This site on the bacterial PqqA binding protein posed a problem of mixed chemistry. Across its helices, strands and loops, nonpolar side chains lay among acidic and basic ones, and covering such a surface takes water away from charged groups as well as greasy ones.

Target sequence: MAERLTMEDVPALARHFRLQWEEAQQAWVLLYPEGMVRLSPSAAEIMRRVNGATSVGGIMEELERAFPGADLRPDVMAFLEVAYERGWIRKKGG

Starting antibody Fv: VH: EVQLVQSGAEVKKPGASVKVSCKASGYLYLLFETHWVRQAPGQGLEWIGGISPLDRFKKYRRKFQGRVTMTADTSTSTVYMELSSLRSEDTAVYYCTREDTFDDEYPFFYWGQGTLVTVSS VL: DVQVTQSPSSLSASVGDRVTITCRSSQSVSNRYGNNYLSWYLHKPGKAPQLLIYGASNRASGVPDRFSGSGSGTDFTLTISSLQPEDFATYYCLQDYYIPLTFGQGTKVEIK

Co-folded model of the target and the binder:
Amino acid sequence: MAERLTMEDVPALARHFRLQWEEAQQAWVLLYPEGMVRLSPSAAEIMRRVNGATSVGGIMEELERAFPGADLRPDVMAFLEVAYERGWIRKKGG
Amino acid sequence: EVQLVQSGAEVKKPGASVKVSCKASGYLYLLFETHWVRQAPGQGLEWIGGISPLDRFKKYRRKFQGRVTMTADTSTSTVYMELSSLRSEDTAVYYCTREDTFDDEYPFFYWGQGTLVTVSS
Amino acid sequence: DVQVTQSPSSLSASVGDRVTITCRSSQSVSNRYGNNYLSWYLHKPGKAPQLLIYGASNRASGVPDRFSGSGSGTDFTLTISSLQPEDFATYYCLQDYYIPLTFGQGTKVEIK
Repeated sequence: MAERLTMEDVPALARHFRLQWEEAQQAWVLLYPEGMVRLSPSAAEIMRRVNGATSVGGIMEELERAFPGADLRPDVMAFLEVAYERGWIRKKGG
Repeated sequence: EVQLVQSGAEVKKPGASVKVSCKASGYLYLLFETHWVRQAPGQGLEWIGGISPLDRFKKYRRKFQGRVTMTADTSTSTVYMELSSLRSEDTAVYYCTREDTFDDEYPFFYWGQGTLVTVSS
Repeated sequence: DVQVTQSPSSLSASVGDRVTITCRSSQSVSNRYGNNYLSWYLHKPGKAPQLLIYGASNRASGVPDRFSGSGSGTDFTLTISSLQPEDFATYYCLQDYYIPLTFGQGTKVEIK
């Protein structure tokens, strides 16, 4: 996956991926047919805003409002690009 | 290459505080959670606590609750652990380590070099 | 808190021996999807711990084939198929299913 995300891209969960709260682990998990990934609290904050309707830029604005005082943009972009490379998210229309 | 570099050794008296730093290379701060593990002389490894990059989760082992504070400086990719009301049994090597936020079965791969904290009268 | 008990606490062995270390948790550290939150570390004096095995059975990057892990639920095993001189160290298992994260007490592997 060499293609990069832009601020205008609208990410969505990849096909057959689901985000679910797991009460036993007190954590959000990303479910797919062959397994699951337990998300860290920070990863969950980002992934819960991946909804196929909010652009990368919009997600950054939401996170900046929720967690003021930190320069989050480079790290959020890096996180989303890794998620894209791993096939957890896709570009809407892609 | 990913590296965690910790601050240098400290010698403290009982009742004092110590603040140990852990600097990660690069800008990928949100990709990793930072945890602290210590080893006292003749003892095994002991988890102290961890901090999520967005400061949303700070989890401390109960015995350290009230004495430990973990903070982060996003501009320098540095996490700090401060331990107050030091006792002689807090003499240990303190390690920072990080957990990949994407692979919850792949825990502590990267470790700092360790910081010796000596608490003596 | 989840108690994690290693066995044996120490052992003496010769180069070439097969070494087996067990780790038992007081509660299951496997989730309902089959993920195992149990890892193994090697620790030598003056060095940081080194991850050997994660997810009960997966070798970390750079770890030789002689190291293997198995188990699920509450019972886990680390095996060194043919002990080498550099393997004399203390070994720890770690559970990270429950908070607080808990290490086993350690197994010291010494040269005979």

Binder residues are marked HC (heavy chain) or LC (light chain), and unmarked residues belong to the target. Numbering is sequential along each chain rather than by an antibody scheme. Every structure and binding verdict here came from computation, not from experiment. Each design was made from, and compared with, the best one so far, called the incumbent.

## Design 1: LC D96W and Y97V

Predicted binding dropped with LC D96W and Y97V, both in CDR-L3. In the incumbent, the backbone of LC Asp96 hydrogen-bonded to the target's Arg38, while LC Tyr97 lay against Gln25. The variant could not be placed reliably, so its contacts were unknown. Trading an acid for a bulky ring near an arginine may have hurt, as may shrinking its neighbour, but the effects could not be separated.

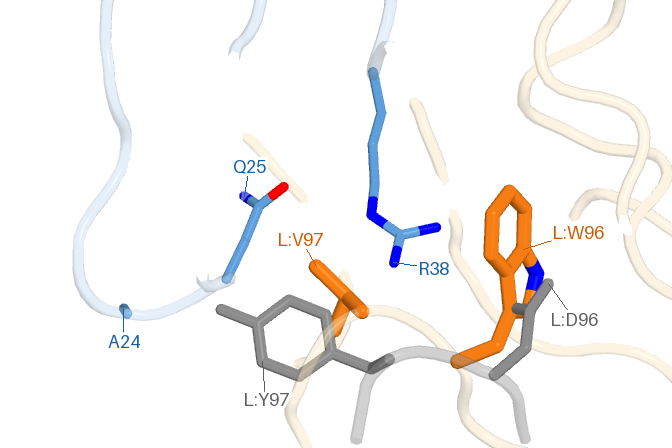
LC D96W and Y97V are shown near Ala24, Gln25 and Arg38, with old side chains in gray, new ones in orange and target residues in blue. Dashes in these pictures mark polar contacts in a single prediction; the description keeps to bonds found in a majority of the models.

## Design 2: HC D104L and LC Y37H

The way I saw it, HC D104L with LC Y37H was a loss for predicted binding. HC Asp104 in CDR-H3 had formed a salt bridge with Arg38, and LC Tyr37 in CDR-L1 had rested on Arg38 and Gln25. No dependable model of the new complex emerged. Leucine cannot pair with a charge and histidine offers a smaller ring, so either edit could have disturbed the arginine's surroundings.

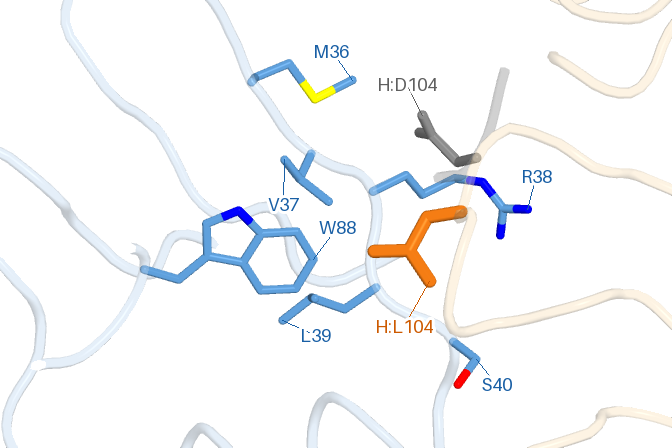
HC D104L is shown with the target's Met36 to Ser40 and Trp88.

## Design 3: LC N35S and Y37K

In the modelled complex, the CDR-L1 pair LC N35S and Y37K was an affinity-reducing change. LC Asn35 had only grazed Met36, whereas LC Tyr37 had covered Gln25 and Arg38. The new pose was too uncertain to read. A lysine near Arg38 might be repelled, though neither edit was tested alone. The starting design remained the incumbent.

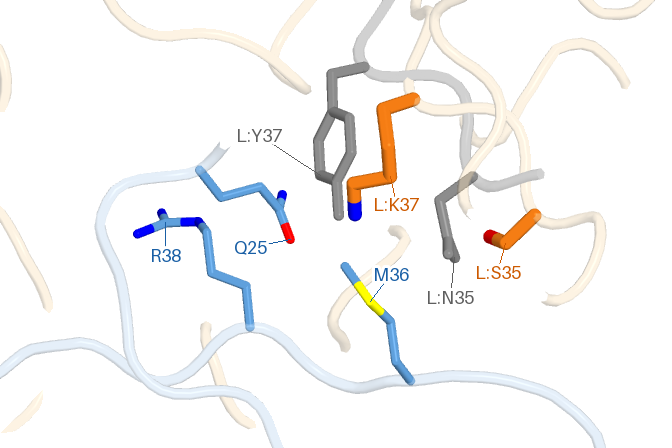
LC N35S and Y37K appear beside Gln25, Met36 and Arg38.

## Design 4: LC Y33R

Given LC Y33R in CDR-L1, computed binding fell. The tyrosine had lain against Leu31 and Met36, nonpolar residues on the target's strands. Arginine left both, hydrogen-bonding to the backbone of Tyr32 and Pro33 and leaning on Gly35. Those polar contacts apparently did not repay the lost packing, and the edit was dropped.

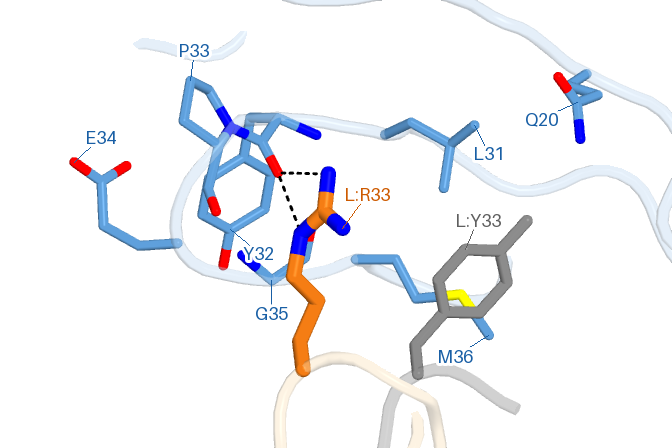
LC Y33R is shown with the target's Gln20 and Leu31 to Met36.

## Design 5: LC Y33F

I read LC Y33F as a gain for predicted binding. Phenylalanine kept the tyrosine's contacts with Leu31 and Met36 and added Glu34 and Gly35. Without the hydroxyl, the ring probably settled more fully against this turn of the target. This design became the incumbent.

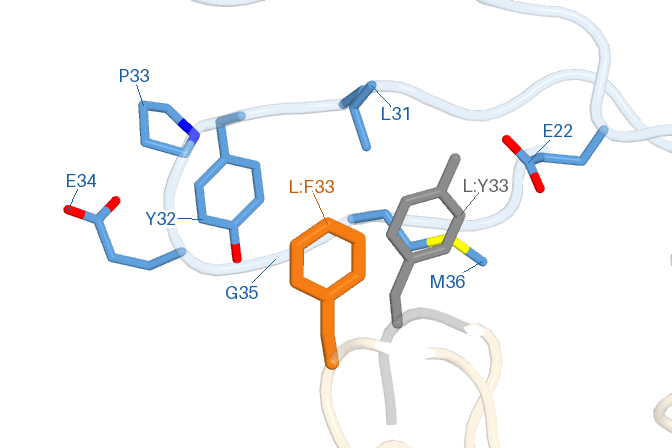
LC Y33F appears with the target's Glu22 and Leu31 to Met36.

## Design 6: HC S52H

HC S52H, in CDR-H2, was predicted to reduce affinity by a large margin. The serine had touched Pro41 and hydrogen-bonded to both the backbone and side chain of Ser42. Histidine kept all of this and also pressed on Ser42, while HC Asp55 lost its contact with the like-charged Glu45. Crowding was a possible cause, but the contacts did not explain so large a loss.

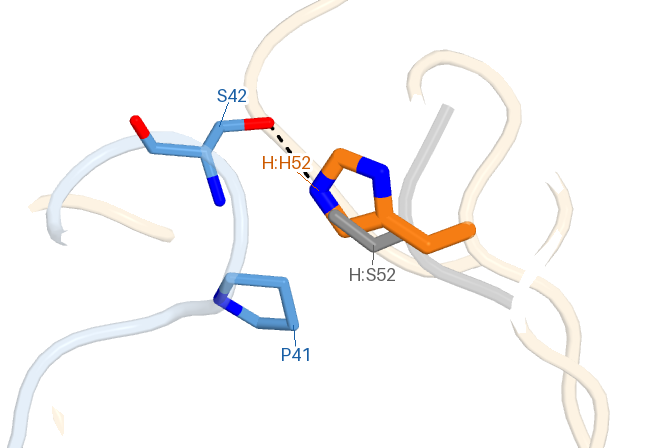
HC S52H is shown beside Pro41 and Ser42.

## Design 7: LC N35K

Modelled binding rose with LC N35K in CDR-L1. The asparagine had brushed Met36, and the lysine held no lasting contact with the target. Elsewhere, HC Leu31 gained packing against Ser42 and Ile46, and HC Asp55 exchanged its contact with Glu45 for a hydrogen bond to Ser42. The benefit therefore seemed indirect, by an unclear route. The edit was carried forward.

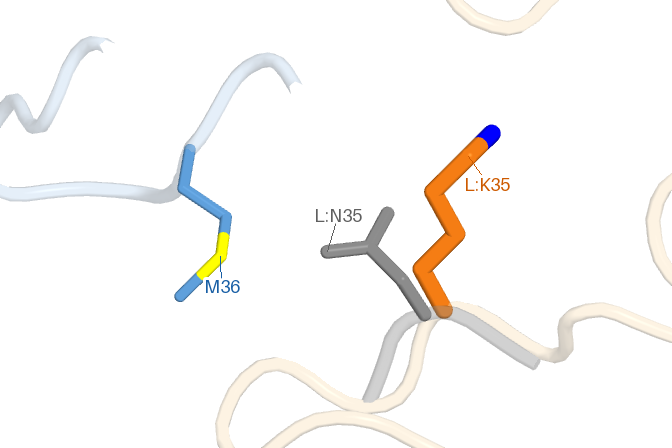
LC N35K is shown with Met36.

## Design 8: HC D103S

To my eye, HC D103S in CDR-H3 was a non-event for predicted binding. The aspartate had formed a salt bridge with Arg86, whereas serine found no regular partner. Hydrogen bonds from HC Asp55 to Ser42 and from HC Asp104 to the Arg38 backbone also disappeared. The ion pair may have earned little more than it cost in displaced water. The incumbent stood.

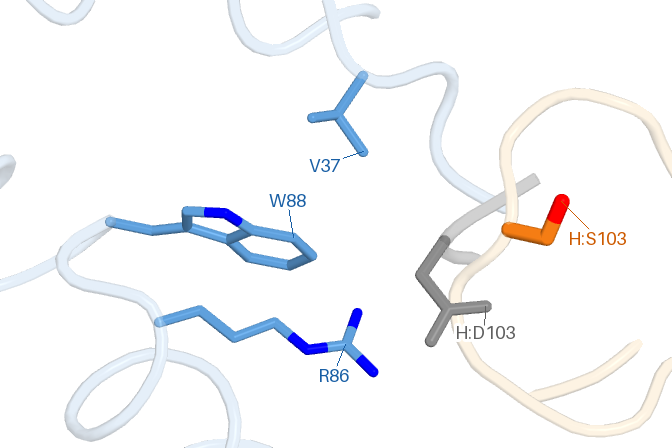
HC D103S appears with Val37, Arg86 and Trp88.

## Design 9: LC F33K

For the computed complex, LC F33K was an affinity-neutral change. Lysine gave up the ring's contacts with Leu31 and Glu34, stayed against Gly35 and Met36, and hydrogen-bonded to the backbone of the target's Pro33. Positive charge alone was thus unlikely to explain the earlier arginine result. Contact with Met36 fitted better, since tyrosine, phenylalanine and lysine all made it and arginine did not. LC Phe33 was retained.

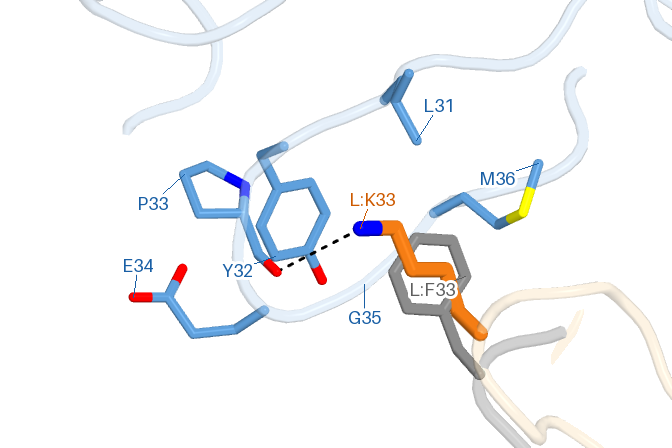
LC F33K is shown along the target's Leu31 to Met36.

## Design 10: HC L28S

Predicted binding stayed level with HC L28S in CDR-H1. Leucine had rested on Ala78 in a target helix, and serine instead hydrogen-bonded to Asp75. HC Asp103 gained contact with Trp88, while hydrogen bonds were lost between the HC Leu30 backbone and Asp75 and between HC Asp104 and the Arg38 backbone. The gains and losses seemed to cancel, and the edit was not kept.

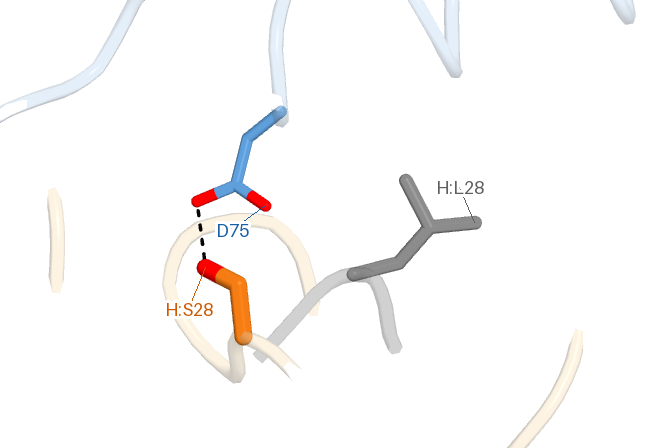
HC L28S is shown near Asp75, with the old binder laid onto the new pose.

## Design 11: HC F102P

As I saw it, HC F102P in CDR-H3 was a loss for modelled binding. Phenylalanine had covered a nonpolar patch formed by Ala43, Phe79 and Val82. Proline reached only Phe79 of these, though it gained a backbone-to-backbone hydrogen bond with Ser40. HC Leu31 also slipped off Ser42 and Ile46, and HC Asp55 lost its bond to Ser42. Proline probably covered too little of the patch, and its rigidity may have altered the loop.

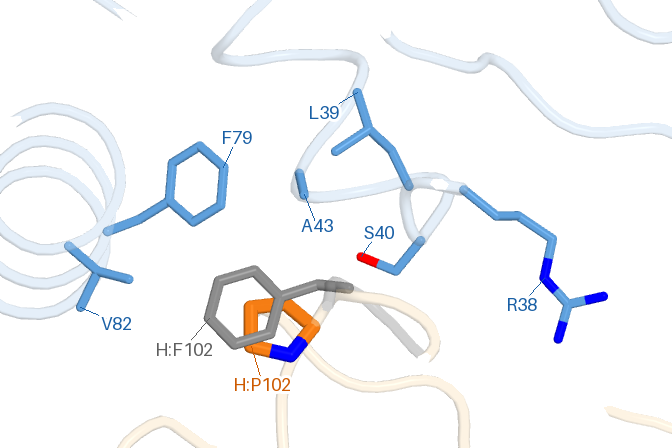
HC F102P appears among Arg38, Leu39, Ser40, Ala43, Phe79 and Val82.

## Design 12: HC S52W

The HC S52W variant was an affinity-reducing change in the prediction. Tryptophan still hydrogen-bonded to Ser42, but it left Pro41 and spread over Ser42, Glu45 and Phe67. HC Arg56 also reached Phe67. Meanwhile, the backbones of HC Leu30 and HC Leu31 lost their bonds to Ser42 and Ser40 respectively, and HC Leu31 left Phe79. Together with histidine, this suggested limited room here, although size alone did not explain why histidine cost more.

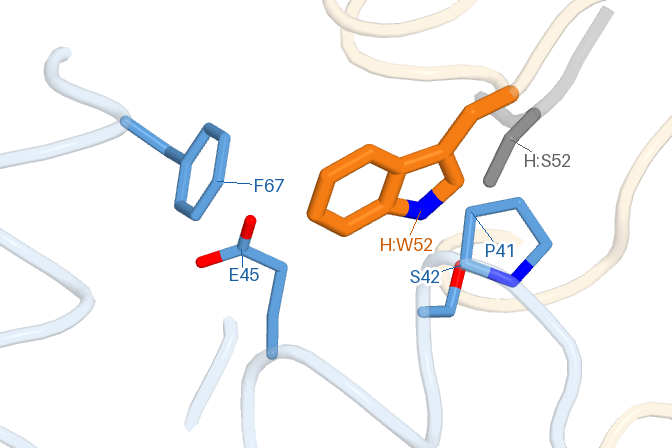
HC S52W is shown with Pro41, Ser42, Glu45 and Phe67.

## Design 13: LC R32I

With LC R32I in CDR-L1, expected binding dropped. Arginine had formed a salt bridge with Glu22, while isoleucine merely skimmed Met36. LC Tyr37 also came away from Gln25, HC Leu28 from Ala78, and HC Asp104 from the Arg38 backbone. I inferred that this ion pair helped to seat the antibody as a whole. The arginine stayed.

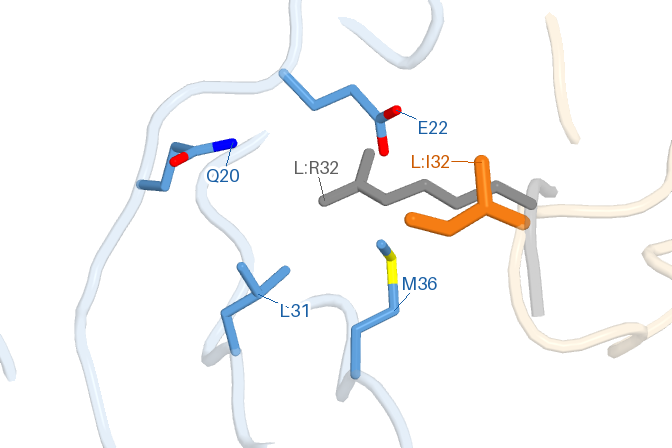
LC R32I appears with the target's Gln20, Glu22, Leu31 and Met36.

## Design 14: LC Y97F

I counted LC Y97F in CDR-L3 as a gain for computed binding. Both rings lay against Ala24 and Gln25, and the only addition elsewhere was HC Asp55 touching Glu45. The contacts offered no clear explanation, though shedding a hydroxyl with no target partner may have made the ring easier to bury. This design became the incumbent.

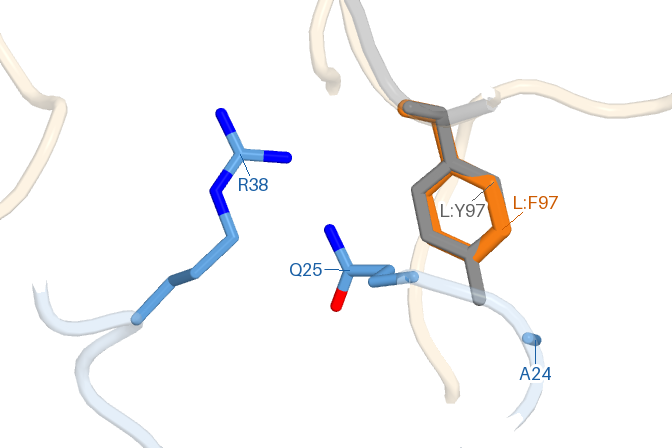
LC Y97F is shown beside Ala24, Gln25 and Arg38.

## Design 15: HC L31V and Y106A

In the modelled complex, HC L31V with Y106A was an affinity-enhancing change. In CDR-H1, valine preserved the leucine's backbone hydrogen bond to Ser40 and its contact with Phe79, but touched Ala43 in place of Ser42 and Asp75. In CDR-H3, neither HC Tyr106 nor its replacement engaged the target consistently. HC Leu54 gained Ile46, while HC Phe102 lost packing against Phe79 and HC Asp104 against Arg38. Valine may have fitted better, or alanine may have let its loop shift, so neither could take sole credit. Both were carried forward.

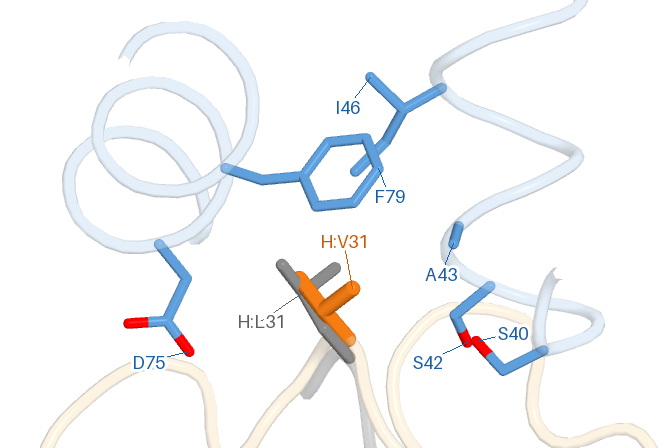
HC L31V is shown among Ser40, Ser42, Ala43, Ile46, Asp75 and Phe79.

## Design 16: HC E33M

Given HC E33M in CDR-H1, predicted binding held level. Glutamate and methionine both lay against Pro41, which suggested that the contact relied on the length of the side chain more than on its charge. HC Phe102 gained Phe79 and Trp88 but lost its backbone hydrogen bond to Arg86. The incumbent was kept.

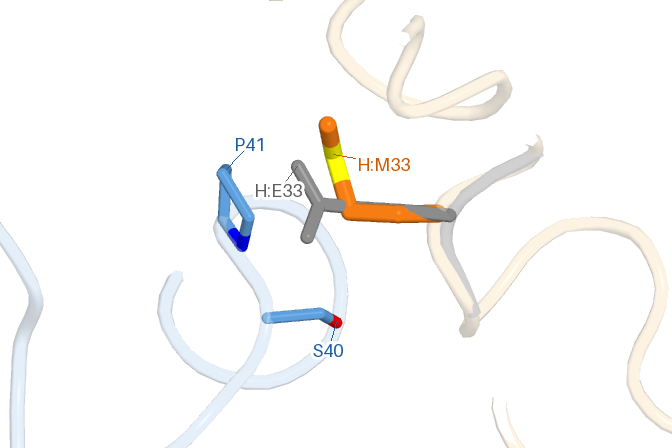
HC E33M appears beside Ser40 and Pro41.

## The resulting antibody

Design 15 was the best overall, carrying LC Y33F, N35K and Y97F together with HC L31V and Y106A. Its predicted binding was far better than that of the start, and its interface was modelled with confidence.

Final sequence: VH: EVQLVQSGAEVKKPGASVKVSCKASGYLYLVFETHWVRQAPGQGLEWIGGISPLDRFKKYRRKFQGRVTMTADTSTSTVYMELSSLRSEDTAVYYCTREDTFDDEAPFFYWGQGTLVTVSS VL: DVQVTQSPSSLSASVGDRVTITCRSSQSVSNRFGKNYLSWYLHKPGKAPQLLIYGASNRASGVPDRFSGSGSGTDFTLTISSLQPEDFATYYCLQDFYIPLTFGQGTKVEIK

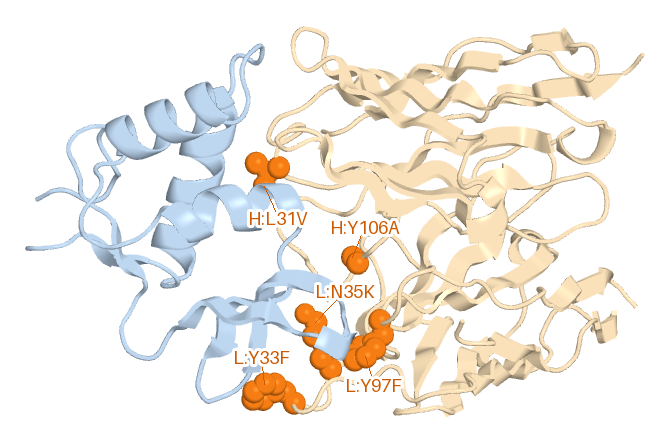
The whole final complex is shown with the target in pale blue, the binder in pale orange and the side chains that differ from the start as orange spheres.

## What this target wants

On the target's helices, the predictions favored nonpolar HC side chains backed by main-chain hydrogen bonds from CDR-H1 to Ser40, Ser42 and Asp75. HC Val31 met Ala43 and Phe79, HC Leu54 met Ile46, Phe67 and Leu72, and the ring of HC Phe102 met Val82 and Arg86. Beside Pro41 and Ser42, the small, hydrogen-bonding HC Ser52 was preferred.

Around the strands, they favored phenylalanine at LC 33, over Met36, and at LC 97, over Ala24 and Gln25. Charges were matched by LC Arg32 facing Glu22 and LC Asp96 facing Arg38, with LC Tyr37 alongside. Lysine was favored at LC 35 despite having no persistent contact.

The predictions argued against bulky rings at HC 52, proline at HC 102, arginine at LC 33 and isoleucine in place of LC Arg32. They also urged caution with LC Asp96, LC Tyr37 and HC Asp104 around Arg38, though that evidence came only from paired edits with uncertain poses. HC 28, 33 and 103 each accepted a different chemistry with little computed effect, and looked like the freer places to vary.